Reshaping a nanobody against a DUF465 protein

The target is a DUF465 domain-containing protein from Roseovarius, or possibly one domain of it.

Target sequence: MSQLPKEFYDEFPDHADQIKKLEAENPDFRAKALRYHELQRAAHRAEMDEEPQSQEADVEMMKERDTMRDELMRHIMI

Starting nanobody (VHH): QVQLVESGGGLVQAGGSLRLSCAASGSISGIKFSGWYRQAPGKQRELVAAINSEGSTLYADSVKGRFTLSRDNAKNTVYLQMNSLKPEDTAVYYCNVAKEADYWGQGTQVTVSS

This is the structural model for those sequences.
Amino acid sequence: MSQLPKEFYDEFPDHADQIKKLEAENPDFRAKALRYHELQRAAHRAEMDEEPQSQEADVEMMKERDTMRDELMRHIMI
Amino acid sequence: QVQLVESGGGLVQAGGSLRLSCAASGSISGIKFSGWYRQAPGKQRELVAAINSEGSTLYADSVKGRFTLSRDNAKNTVYLQMNSLKPEDTAVYYCNVAKEADYWGQGTQVTVSS
């Protein structure tokens, strides 16, 4: 049973079979993918926020999100 | 001991196209992954497009449908065709090869004006 959100599979539609395999066989991949999804949701909420303090936190959160995405993409490809 | 030479960057108007090239030389056997990263001012470098040893490609969501990665094995060159360019695509684009370590080109500037 897939625990990953549809949005993650939609982001990499040509790699669904590889993602399902990694999700089943690699708990660290699954954890990173769930973390990435949460950061994506948090980044979307932050883009709607106009508070100056949240802008600095938003930058660091977006850096973490982008790092996670790049690591996930490399897992899918290697 | 992999050397990468990027070319094809430049200034283009929004909606325009550019084609980046990355020629690899040196000890190029055993490459697991070839691709393009980009880094905009004030942002961290991000993976844009990649192709693996089996020929499978993967793209960042922000560029899907607009960018196409291809590879010419005879020339040891990967290409990034960038269409429908937007100002947010402005960045230095770096060629990357993963083998026993990551190898990087020196980067080529892409600037998209509105």

Numbering is sequential along each chain, with no antibody scheme applied. The site on the target is a helical stretch from Lys63 to Met77, including Asp70, Met73, Arg74 and Ile76, together with the loop residues Phe12, His15 and Ile78. All structures and outcomes here are computed predictions, untested by experiment. Each variant is made from, and compared with, the best design so far, called the baseline.

We begin with glutamate in place of the binder's Asp102, a CDR3 residue that forms a salt bridge with target Arg74. Predicted affinity roughly matches the baseline, and aspartate stays. Glutamate makes the same bridge, which apparently tolerates a longer side chain.

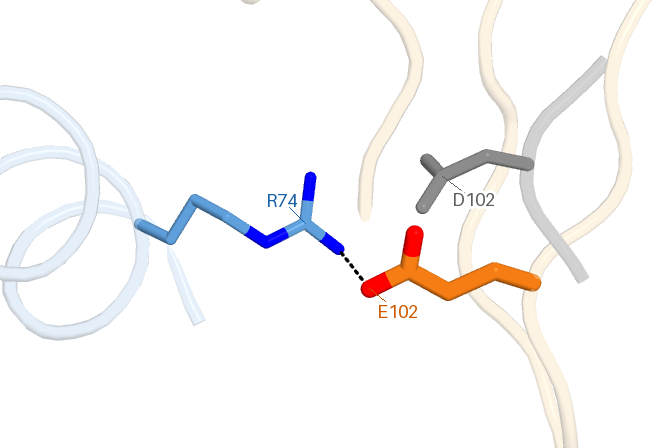
Glutamate in place of Asp102 beside target Arg74, with the old side chain gray, the new one orange and the target blue. Throughout, dashed lines are the polar contacts of just the one model drawn; only those that persist from model to model count as bonds in the text.

Now glycine goes in place of the same bridging Asp102. The computed verdict is detrimental, and the model cannot place the binder reliably. Loss of the negative charge is a likely cause.

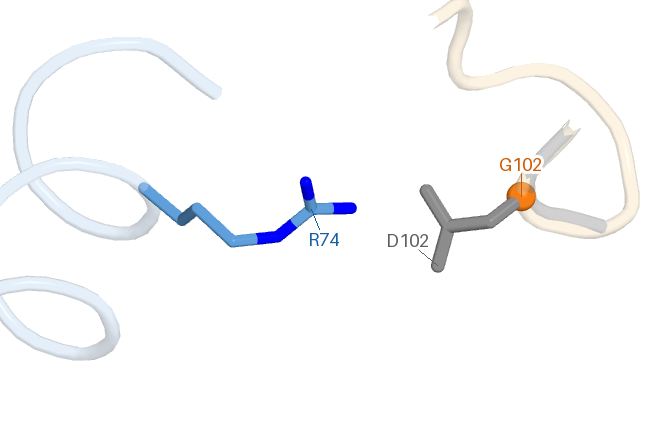
Glycine in place of Asp102, overlaid on the earlier pose, with target Arg74.

Consider isoleucine in place of Ala50, which lies in CDR2 against target Met77. This variant is predicted to bind far more tightly and becomes the baseline. Ile50 reaches target Met73 as well as Met77, probably filling hydrophobic space that a methyl group leaves empty. That seems to outweigh a lost hydrogen bond from binder Gln44 to target Thr67.

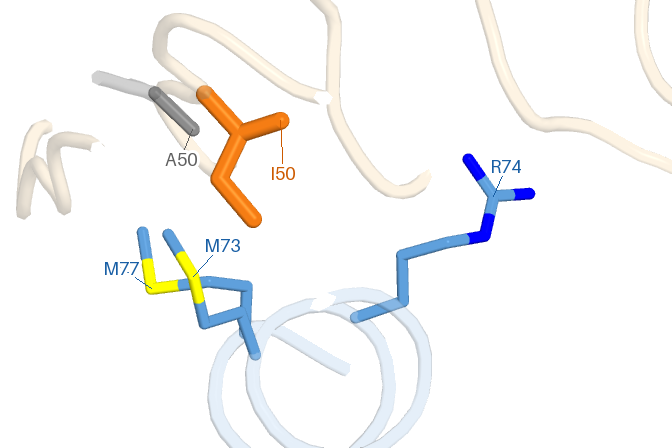
Isoleucine in place of Ala50, with target Met73, Arg74 and Met77.

Next comes valine in place of Leu58, a CDR2 residue touching target Phe12, His15, Met73, Ile76 and Met77. Predicted affinity decreases, so leucine stays. Valine loses Phe12 and Ile76, and binder Ile50 parts from Met73. The shorter side chain probably cannot span this patch.

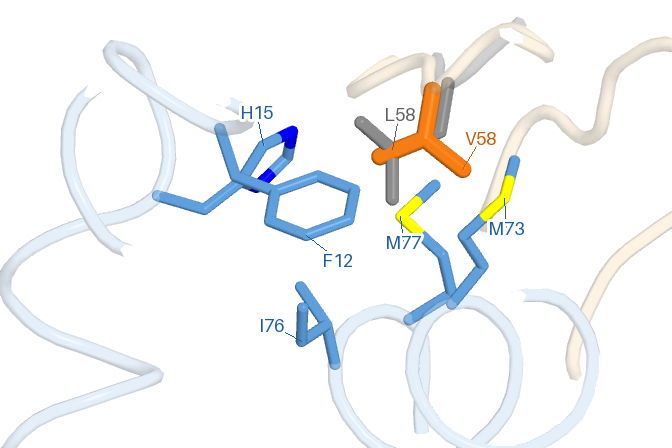
Valine in place of Leu58, with target Phe12, His15, Met73, Ile76 and Met77.

In CDR1, leucine goes in place of Phe33, which rests against target Arg74, Met77 and Ile78. The substitution is predicted to be beneficial and joins Ile50 in the baseline. Leucine touches the same residues, so the contacts do not explain the gain.

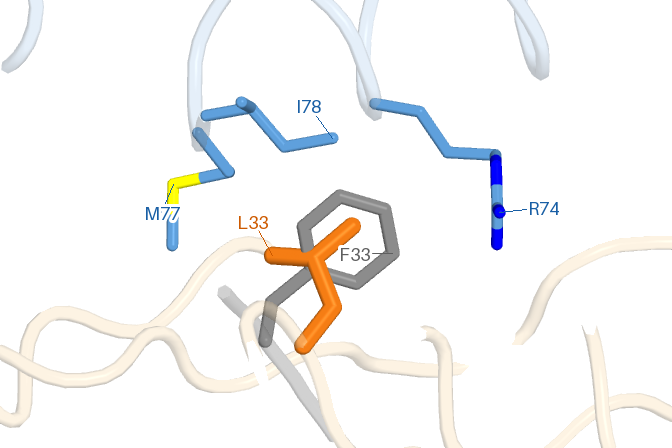
Leucine in place of Phe33, with target Arg74, Met77 and Ile78.

One variant combines leucine in place of Ile31, phenylalanine in place of Leu58 and glutamate in place of Asp102. In the current baseline, Ile31 has no lasting target contact, Leu58 meets target Phe12, Met73 and Met77, and Asp102 pairs with Arg74. The variant is expected to bind more loosely and is dropped. Leu31 stays off the interface and Glu102 keeps the bridge, while Phe58 trades Phe12 for target Asp70. Binder Gln44 loses its hold on target Lys63, and binder Leu47 its backbone hydrogen bond to Asp70. The rigid ring may shift the binder, but its effect is not isolated.

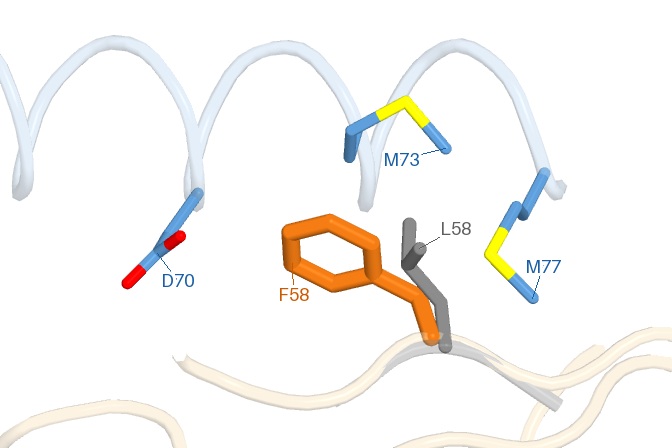
Phenylalanine in place of Leu58, with the old binder overlaid on the new pose and target Asp70, Met73 and Met77.

Take glutamine in place of Ala98, a CDR3 residue that only grazes target Arg74. Modelled affinity is about level with the baseline, which stands. Gln98 gains a hydrogen bond to Arg74, but this may merely repay the cost of taking polar groups out of water.

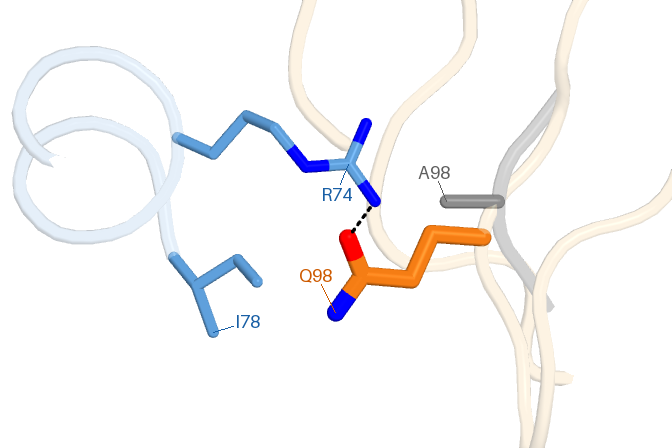
Glutamine in place of Ala98, with target Arg74 and Ile78.

The next variant has serine in place of Ile50, which now contacts target Met73, Arg74 and Met77. The predicted effect is strongly detrimental. Serine hardly reaches the methionines, binder Leu33 shifts from Arg74 to Met73, and binder Leu47 loses Asp70. New contacts from binder Lys32 to Ile78 and binder Tyr37 to Asp70 do not compensate. A small polar group probably suits this greasy surface poorly.

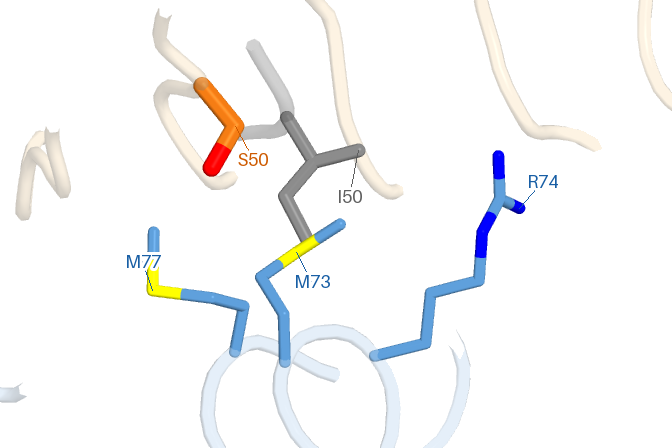
Serine in place of Ile50, with target Met73, Arg74 and Met77.

Now consider leucine in place of Asn52, a CDR2 residue that lies against target Met77 and hydrogen-bonds to its backbone. Predicted binding is far looser, so asparagine stays. No dependable pose emerges, but leucine's side chain cannot make that hydrogen bond, which may help position the loop.

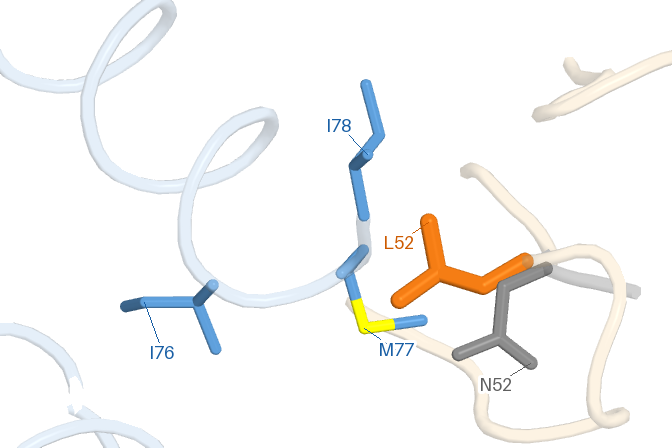
Leucine in place of Asn52, overlaid on the earlier pose, with target Ile76, Met77 and Ile78.

Back in CDR3, proline goes in place of Asp102, the partner of target Arg74. Computed affinity falls below the baseline. Proline makes no consistent target contact and, like glycine, probably suffers for lacking the salt bridge.

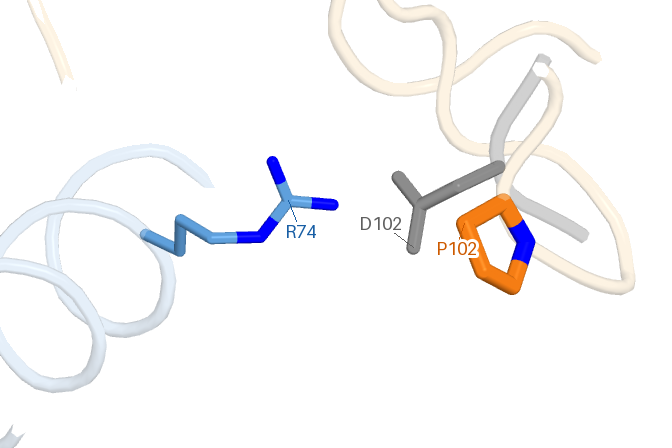
Proline in place of Asp102, with target Arg74.

Alanine in place of Ile50 restores the starting residue where isoleucine touches target Met73, Arg74 and Met77. The model's verdict is detrimental, and isoleucine stays. Alanine only brushes Met77, and the surrounding contacts rearrange as they do with serine. Small size therefore seems costly in itself, with serine's polarity perhaps adding to the penalty.

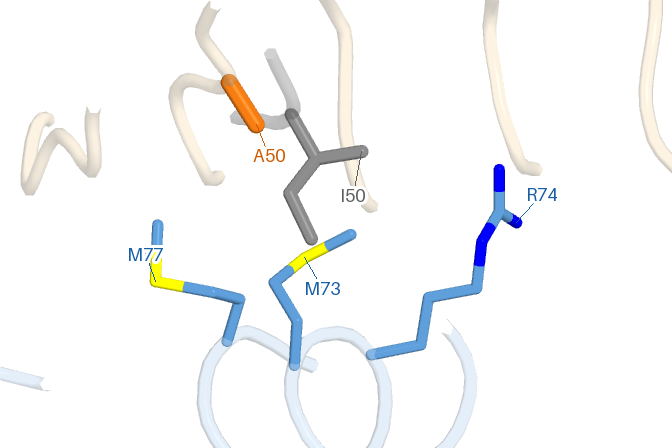
Alanine in place of Ile50, with target Met73, Arg74 and Met77.

Next is glutamine in place of Ser56, a CDR2 residue in marginal contact with target Met77. The variant is predicted to bind much like the baseline and is not kept. Glutamine's contact is equally faint, suggesting a position on the rim of the interface.

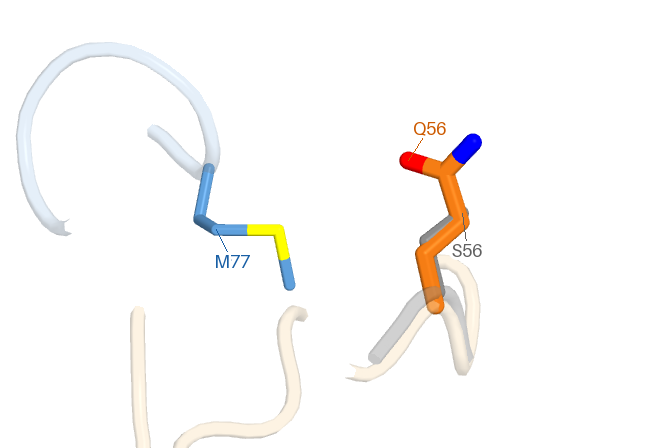
Glutamine in place of Ser56, with target Met77.

Another variant has leucine in place of Asn52, threonine in place of Ser56 and asparagine in place of Thr57. Asn52 bonds to the backbone of target Met77, Ser56 skims that residue, and Thr57 skims both it and target His15. Predicted affinity drops sharply, and the baseline stands. There is no trustworthy pose to inspect. Leu52 alone gives a similar result and could account for this one, leaving the other substitutions unjudged.

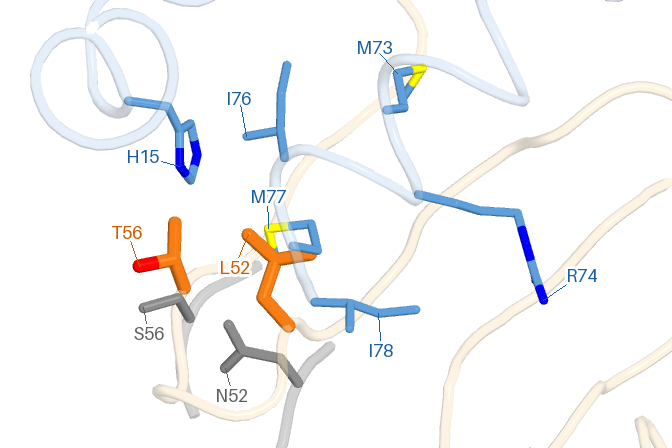
Leucine in place of Asn52 and threonine in place of Ser56, overlaid on the earlier pose, with target His15, Met73, Arg74, Ile76, Met77 and Ile78.

Now take glycine in place of Glu54, methionine in place of Leu58 and valine in place of Ala98. Glu54, in CDR2, has no stable target contact, Leu58 touches target Phe12, Met73 and Met77, and Ala98 grazes Arg74. The combination is predicted to be beneficial and becomes the baseline. Met58 keeps leucine's partners and adds target His15 and Ile76, while Gly54 stays clear and Val98 just brushes Arg74 and Ile78. A close approach of like charges, binder Asp61 and target Glu11, also disappears. Methionine's flexible reach is a plausible explanation, though no variant separates these substitutions.

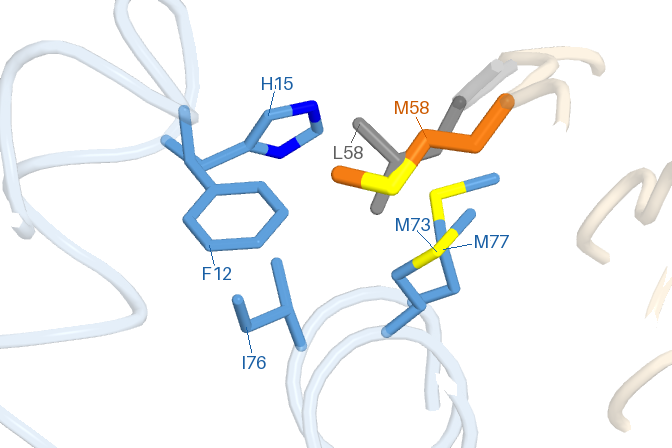
Methionine in place of Leu58, with target Phe12, His15, Met73, Ile76 and Met77.

On this baseline, alanine again goes in place of Ile50, which sits against target Met73 and Met77. Binding is expected to be looser, so the substitution is dropped. Alanine scarcely reaches Met77, and binder Asp61 again approaches target Glu11. Met58 apparently cannot replace the packing at position 50.

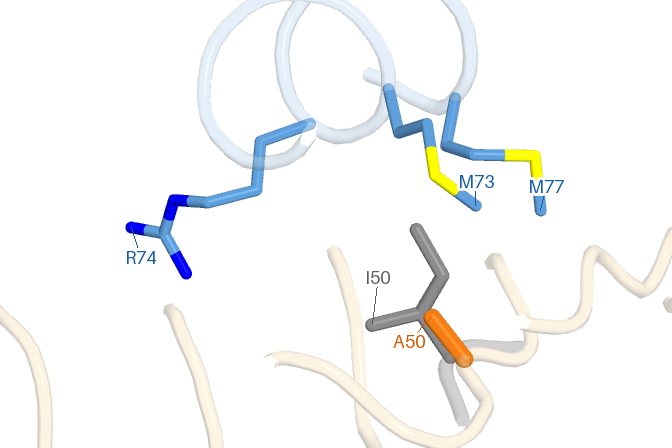
Alanine in place of Ile50, with target Met73, Arg74 and Met77.

Glycine in place of Asp102 also recurs, with the aspartate still bridging to target Arg74. Predicted affinity decreases, and aspartate stays. Gly102 has no persistent target contact, suggesting that the charge pair matters even with the revised packing.

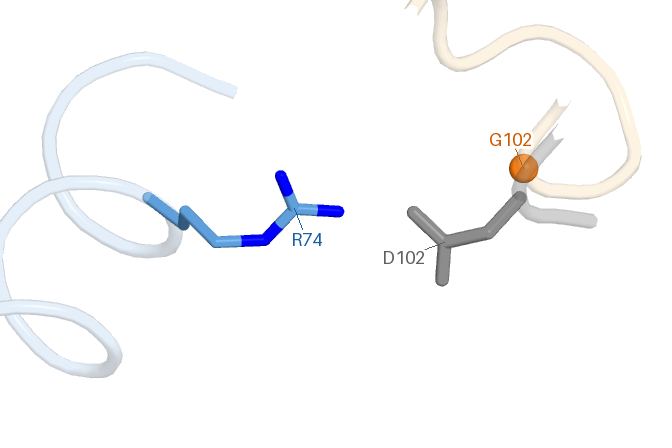
Glycine in place of Asp102, with target Arg74.

The best design overall carries Leu33, Ile50, Gly54, Met58 and Val98. It is predicted to bind far better than the starting nanobody, with a confidently modelled interface.

Final sequence: QVQLVESGGGLVQAGGSLRLSCAASGSISGIKLSGWYRQAPGKQRELVAIINSGGSTMYADSVKGRFTLSRDNAKNTVYLQMNSLKPEDTAVYYCNVVKEADYWGQGTQVTVSS

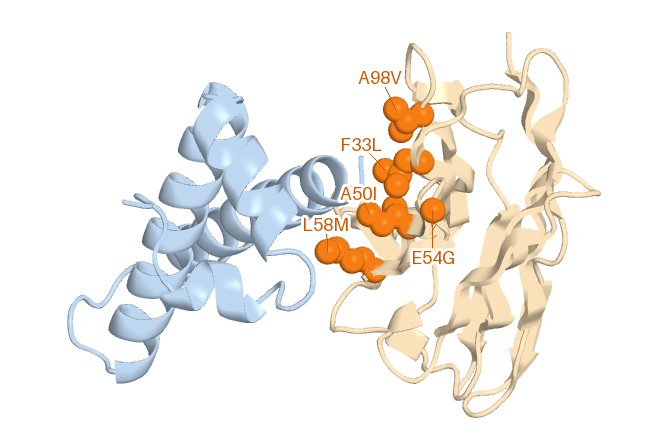
The whole final complex, with the target pale blue, the binder pale orange and the side chains that differ from the start as orange spheres.

The predictions favor a binder that covers target Met73 and Met77 with aliphatic side chains of adequate reach. That means isoleucine at binder position 50, leucine over phenylalanine at 33, and leucine or methionine at 58, with methionine supported only as part of a combination. Around this core they favor polar anchors: Asn52 for the backbone of target Met77, and aspartate or glutamate at 102 for target Arg74. The binder's framework residues Tyr37, Gln44 and Leu47 also make hydrogen bonds across the interface, though no variant tests them.

The predictions argue against small residues at 50, valine at 58, leucine at 52 and removal of the charge at 102, and less certainly against phenylalanine at 58. Glutamine at 56 or 98 is expected to bring little, even where it adds a hydrogen bond.